The target is a bacterial protein containing a tyrosine-specific protein phosphatase domain: MSVGPIRNSYWVVEGMLAAGEYPGALSPEEARIRLQQFLDAGIRVFLDLTEDGELLPYAGFLDEKAEHLGIDVEWRRLSIPDVSVPTVPQMRQILCAVRDAMAAGKPVYVHCWGGVGRTGTVVGCHLVETGLSGPASLHRLAELWQSVEKRRRKPHTPETREQKQFVLDWCPCLDDNG

The starting design is a 70-residue minibinder: QKISVDNPELFDRKVEEAAAVVLEMKRSGRGPDAYEELFRLYPQESFESADDNLQLFQDVASLARLRYRQ

The two are predicted to dock like this:
């Protein structure tokens, strides 16, 4: 597995599911450059785990690029409160959105602000959905994290014990996919 | 000295300073103005790279939110 579309991102499923930090930037010029990297890597669906008002919006730049390039790009907010875990229905909704995008052949990027806590919780649960145990899923996530530049300052994903426990407790039998 | 994650002592000190400003603004009802104030105090030129700039804002936001909820 390799580093994702930007240095602070990673491929969970090569070419189909990437995860990491906020894909925009603080300046419009940098935001356009960074978002182009995602589009060049094939990403067509952005699942934004942040709360409204938490970060600078970037969807407008996606709309601009999609129109210019003649492609369809989707942005969807499925928020999780910062430094927290979602409810079971919220996580189920997020995992369904990931599954639906991949099944439609649309590479998807899942992100929060830092790409560590909320994003790691989602990826961990996704890995459980692929048939791994909770502990095996966290181990695999840690392996994927090793390619990410940010690992030096944020050595663990997910970020909190509560988030880690959420992954350990995730049961796919509560999900349509089993 | 430009702000960079490669100088962690300076970087972490700047995170603490910025988080204190954001927290004060939130507690005084000026939370919506926090981004504008951070852009003023830490313009892009203050950082070694755009990645360093983004990382500071991420760490500041996380720290300020954690302390505000306490």
């Amino acid at each position: 597995m390799s580093v994702g579309p930007i240095r602070n991102s990673y491929w969970v499923v090569e070419g189909m599911l990437a995860a990491g930090e906020y894909p925009g930037a603080l300046s419009p010029e940098e935001a356009r450059i960074r978002l182009q990297q995602f589009l060049d890597a094939g990403i067509r669906v952005f699942l934004d785990l942040t709360e409204d008002g938490e970060l600078l919006p970037y969807a407008g730049f996606l709309d601009e690029k999609a129109e210019h390039l003649g492609i369809d790009v989707e942005w969807r907010r499925l928020s999780i409160p910062d430094v927290s875990v979602p409810t079971v229905p919220q996580m189920r909704q997020i995992l369904c959105a990931v599954r639906d995008a991949m099944a439609a052949g649309k590479p998807v990027y899942v992100h929060c602000w830092g790409g560590v806590g909320r994003t790691g919780t989602v990826v961990g649960c996704h890995l459980v959905e692929t048939g791994l145990s909770g502990p095996a899923s966290l181990h695999r996530l840690a392996e994927l994290w090793q390619s990410v530049e940010k690992r030096r300052r944020k050595p663990h994903t997910p970020e909190t014990r509560e988030q880690k426990q959420f992954v350990l407790d995730w049961c796919p039998c509560l999900d349509d996919n089993g | 000295q430009k702000i960079s994650v490669d100088n962690p002592e300076l970087f972490d000190r700047k995170v603490e300073e910025a988080a204190a400003v954001v927290l004060e603004m939130k507690r005084s009802g000026r939370g919506p103005d926090a981004y504008e104030e951070l852009f003023r105090l830490y313009p892009q030129e203050s950082f070694e790279s755009a990645d360093d700039n983004l990382q500071l804002f991420q760490d500041v936001a996380s720290l300020a939110r954690l302390r505000y909820r306490q």

The site is built mostly from target loops. It offers nonpolar surface at Y22, L26 and W113, positive charge at R7, R34, K150, R153 and K154, and negative charge at E21, E54 and D82. The binder meets it mainly with helix 3, supported by helix 2.

Every structure here, and every gain, loss or tie, is computed rather than measured. Each mutant is compared with the parent sequence, meaning the best design so far.

What happens with D59→Y, on binder helix 3? Computed binding goes down. The aspartate forms salt bridges with target R153 and K154, which a neutral tyrosine cannot replace, and the mutant has no reliable placement on the target.

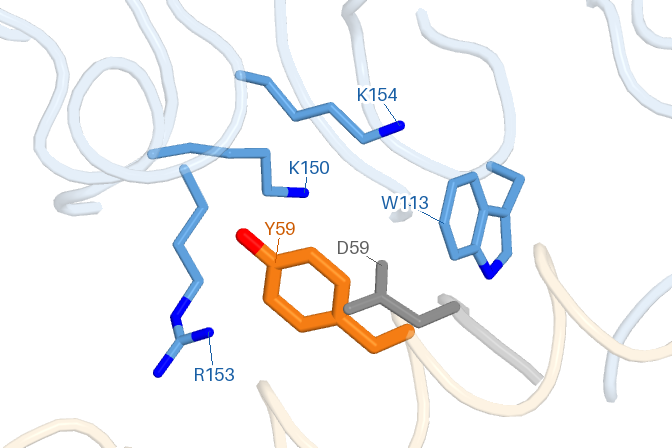
D59→Y near target W113, K150, R153 and K154, with the old side chain gray, the new one orange and target residues blue. The close-ups each come from a single predicted structure, whose polar contacts are dashed; the text counts only contacts that most of the models share.

How does Q58→N fare, one position earlier? It is a predicted loss. Glutamine hydrogen-bonds to target E21, K150 and the W113 backbone while resting against W113 and G114. Asparagine has the same amide but is one carbon shorter, perhaps too short to reach these partners, and the binding mode becomes uncertain.

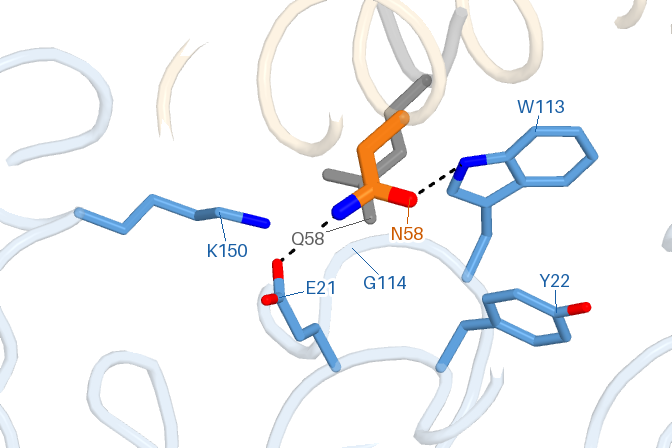
Q58→N with target E21, W113, G114 and K150.

What does a small side chain do, in D59→A? The modelled interaction gets weaker, with no dependable pose. Since small alanine and bulky tyrosine both fall short, the likely cause is the missing charge opposite target R153 and K154.

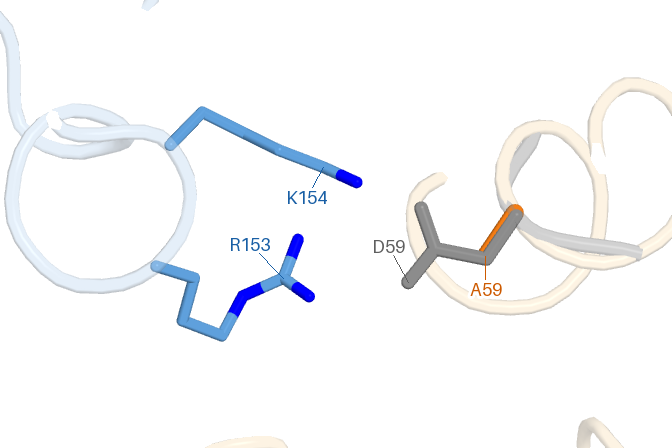
D59→A laid onto the parent's pose, beside target R153 and K154.

What about D51→T, early in helix 3? This mutation is predicted to weaken binding. The aspartate pairs with target R7 and R34, whereas threonine is uncharged and also less suited to a helix. Either could explain why the complex is now poorly defined.

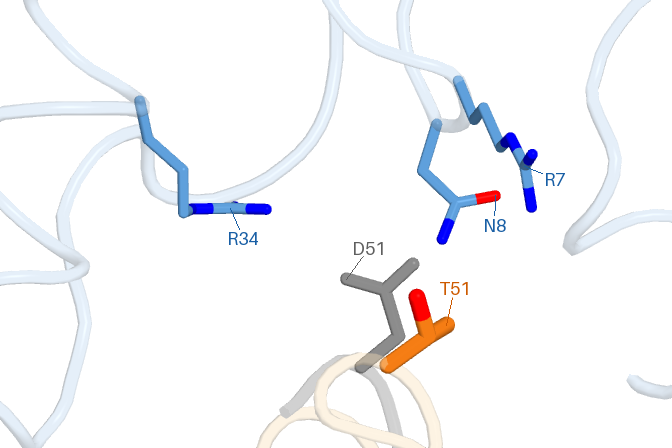
D51→T with target R7, N8 and R34.

How does the interface respond to Q58→R? Computed binding falls. Glutamine can donate a hydrogen bond to target E21 and accept one from K150. Arginine's longer side chain only donates and may repel that lysine, though the mutant's placement is too uncertain to tell.

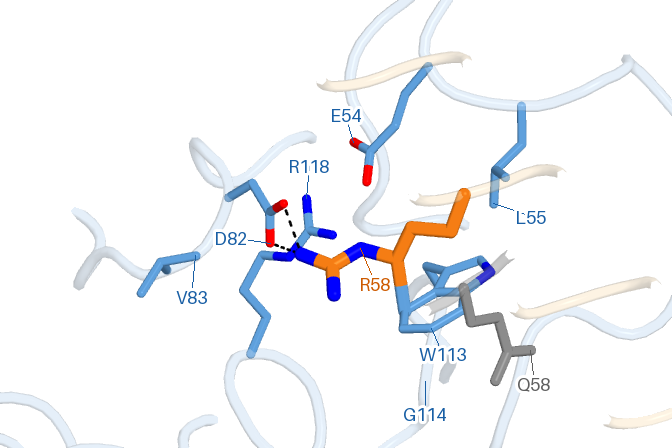
Q58→R with target E54, D82, W113 and R118.

On helix 2, what comes of F39→K? The result is a predicted loss. Phenylalanine lies against target L26, and a charged lysine is probably a poor partner for that leucine. No convincing bound arrangement emerges.

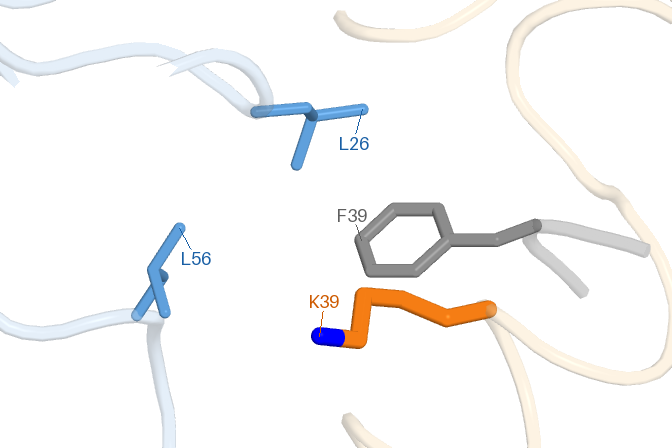
F39→K beside target L26 and L56.

And Y35→F, one turn earlier on that helix? The modelled interaction gets stronger, and this mutant becomes the parent sequence. Tyrosine touches target E54 and hydrogen-bonds to its backbone. Phenylalanine gives up the bond but packs against target E54, L55 and W113, suggesting that this spot prefers a nonpolar ring. Elsewhere, binder L54 gains contact with target L26, and binder R65 gains a salt bridge with target E51.

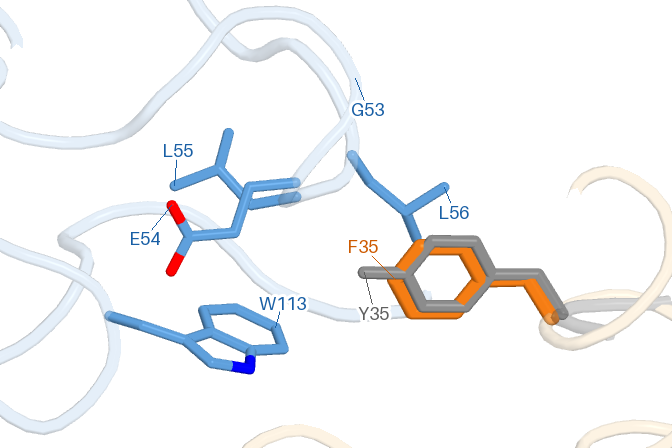
Y35→F among target E54, L55, L56 and W113.

What does A50→K do, near the start of helix 3? Computed binding drops sharply. Alanine sits against target E30, so a lysine might seem to offer a salt bridge, yet the mutant finds no clear pose. There may simply be too little room for a long side chain.

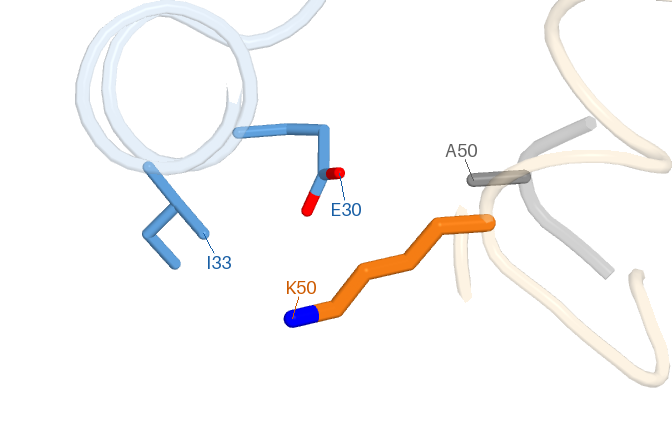
A50→K beside target E30 and I33.

How does L54→N fare, a turn further along? It brings a large predicted loss. Leucine nestles against target Y22, L26 and W113. Asparagine is similar in size but polar, and probably costly to bury there; the binder's position is no longer well defined.

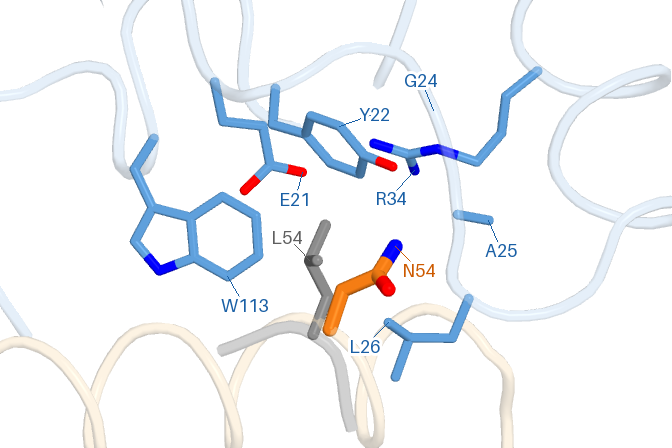
L54→N among target Y22, L26 and W113.

What if the charge stays the same, as in D51→E? The modelled interaction gets much weaker, without a trustworthy pose. Aspartate bridges target R7 and R34 while lying near the like-charged E21. An extra carbon may misalign those bridges or worsen the repulsion.

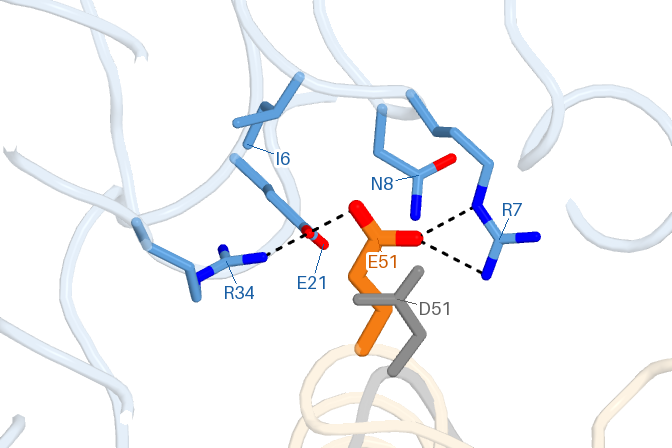
D51→E with target R7, E21 and R34.

How about R65→K, late in helix 3? Computed binding declines. In the parent sequence, arginine pairs with target E51 and touches D82. Lysine keeps the D82 contact and moves its salt bridge there, while binder Q55 loses its packing on target R153. The shorter reach of lysine may matter in this acidic patch.

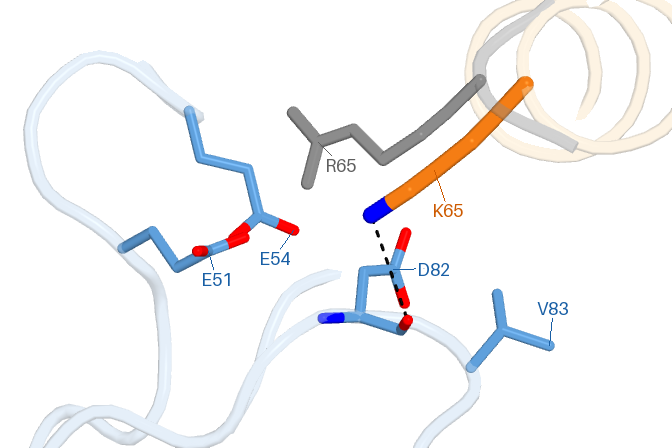
R65→K with target E51, E54 and D82.

What does D59→Y do now that the binder carries F35? It is predicted to weaken binding greatly. The charge that pairs with target R153 and K154 is again removed and the pose is again unreliable, so the helix 2 mutation apparently cannot compensate.

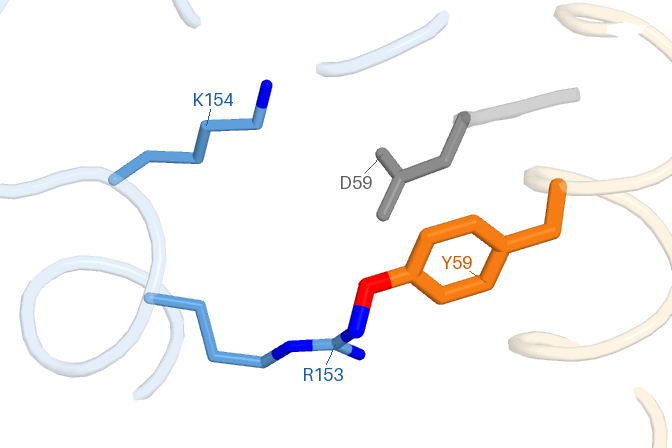
D59→Y beside target R153 and K154.

What follows from Q55→E, also on helix 3? Computed binding is about unchanged, and the parent sequence keeps glutamine. A hydrogen bond to target K150 and packing on R153 give way to a salt bridge with R153, while binder R65 loses its bridge to target E51. These exchanges plausibly cancel.

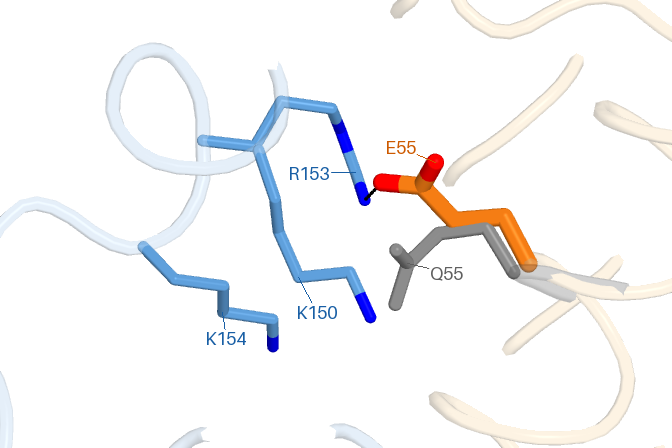
Q55→E near target K150, R153 and K154.

Over on helix 1, what does K26→F do? It gives a large predicted gain and is carried forward. Neither side chain makes steady contact with the target. Elsewhere, binder F35 reaches target L56, and binder Q55 adds hydrogen bonds to target E21 and R153. Binder F11 and D12 lose their contacts with target R153, and binder D51 its bridge to target R34. These shifts do not clearly explain the gain, which may come from how the binder's own helices pack.

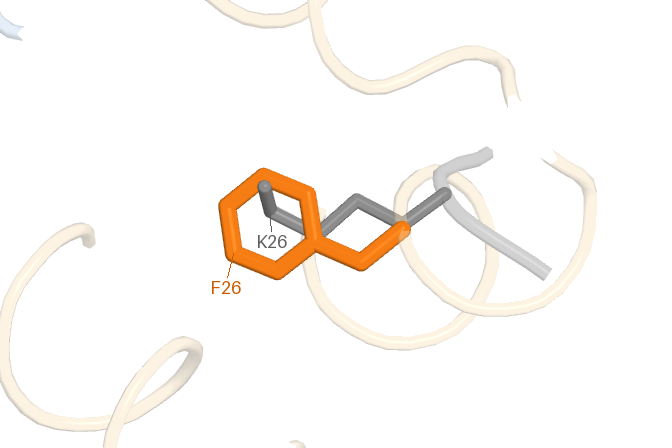
K26→F, with no target residue close enough to draw.

How does a ring fare in R65→Y? The modelled interaction weakens. In the current parent sequence, arginine forms salt bridges with target E54 and D82. Tyrosine only grazes them, and binder A61 loses contact with target W113. Taken with the lysine mutant, this suggests that both the charge and the shape of arginine count.

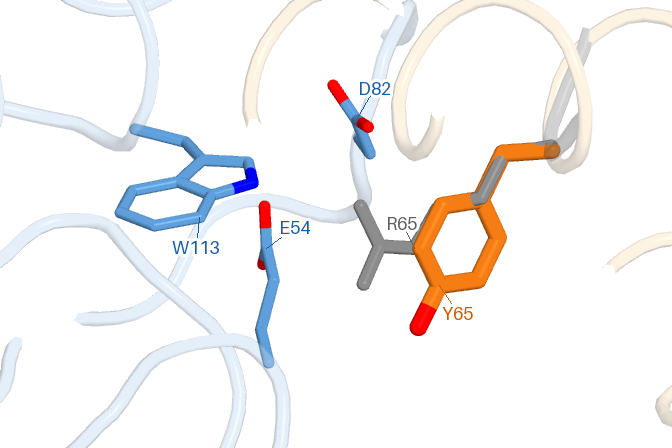
R65→Y with target E54, D82 and W113.

And a ring one turn earlier, A61→F? Computed binding goes up, and the mutation joins the parent sequence. Both residues touch target W113, but phenylalanine presumably covers more of the indole. Binder Q58 gains a backbone hydrogen bond to that tryptophan, and binder F11 regains target R153. In exchange, binder F35 leaves target E54, and binder L54 leaves target W113.

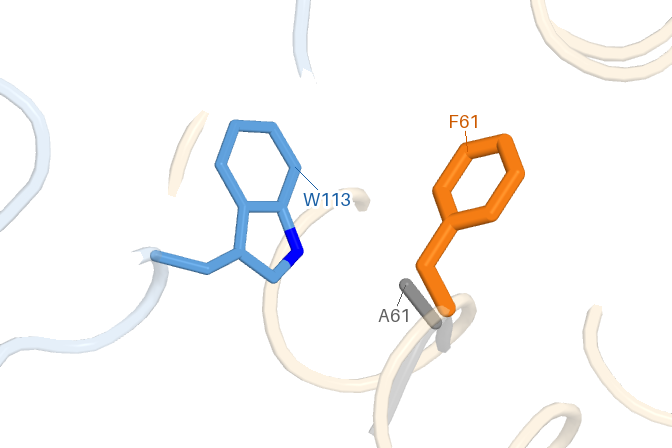
A61→F beside target W113.

What is the effect of Q58→Y? The predicted loss is large. Tyrosine lies against target W113 and G114 but makes none of glutamine's hydrogen bonds to E21, K150 and W113, and binder F11 parts from target R153. Packing alone seems unable to replace that polar network.

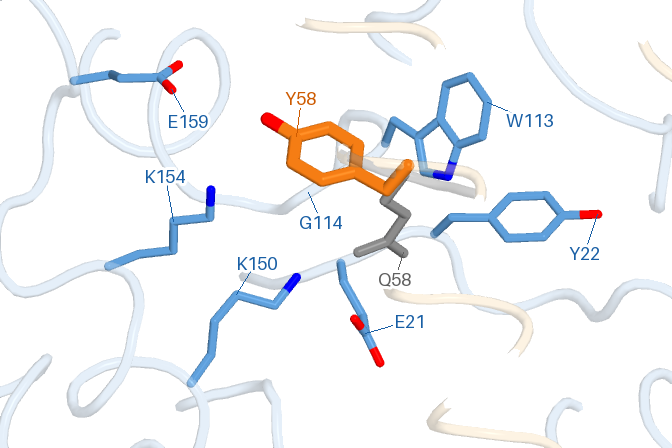
Q58→Y among target E21, W113, G114 and K150.

What about Q58→K? Computed binding falls steeply, and the mutant cannot be placed with confidence. Lysine could in principle pair with target E21, but it cannot accept a hydrogen bond from target K150. All the substitutions here point to a need for an amide at glutamine's length.

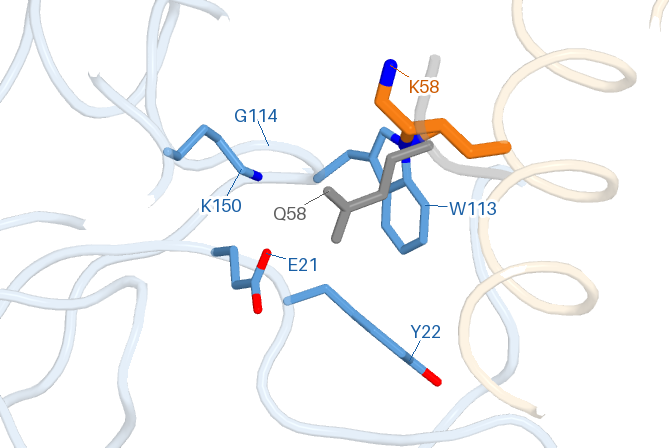
Q58→K among target E21, W113, G114 and K150.

The best design overall carries Y35→F, K26→F and A61→F, with a confidently modelled interface and a large predicted gain over the start: QKISVDNPELFDRKVEEAAAVVLEMFRSGRGPDAFEELFRLYPQESFESADDNLQLFQDVFSLARLRYRQ

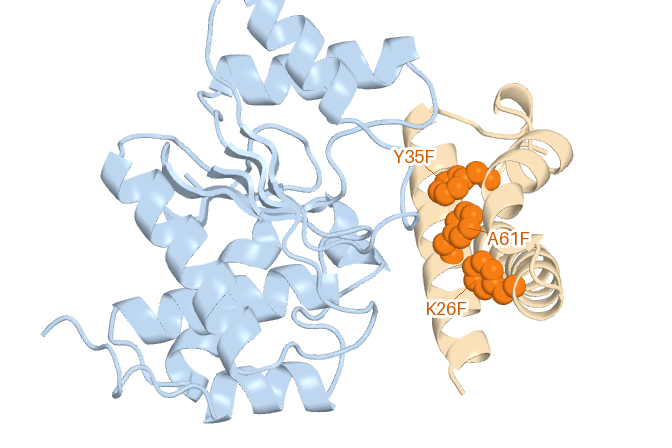
The whole final complex, with the target pale blue, the binder pale orange and side chains that differ from the start as orange spheres.

For this target, the predictions favor a binder whose helix 3 places polar groups precisely. That means glutamine at 58 for target E21, K150 and W113, aspartate at 59 for target R153 and K154, and arginine at 65 for the acidic patch around target E54. Binder position 55 accepts glutamine or glutamate. Aspartate is preferred at 51, although it was varied only in earlier parents and its salt bridges are absent from the final model.

Around these, the predictions favor nonpolar side chains: binder L54 against target Y22 and L26, binder F39 against target L26 and L56, binder F35 against target L55, L56 and W113, and binder F61 against target W113. Phenylalanine is also favored at binder position 26, away from the interface. The changes to avoid are polar residues at binder positions 39 and 54, lysine at 50, loss of the charge at 59, and the seemingly conservative swaps D51→E, Q58→N and R65→K, which keep the charge or polarity but alter the reach.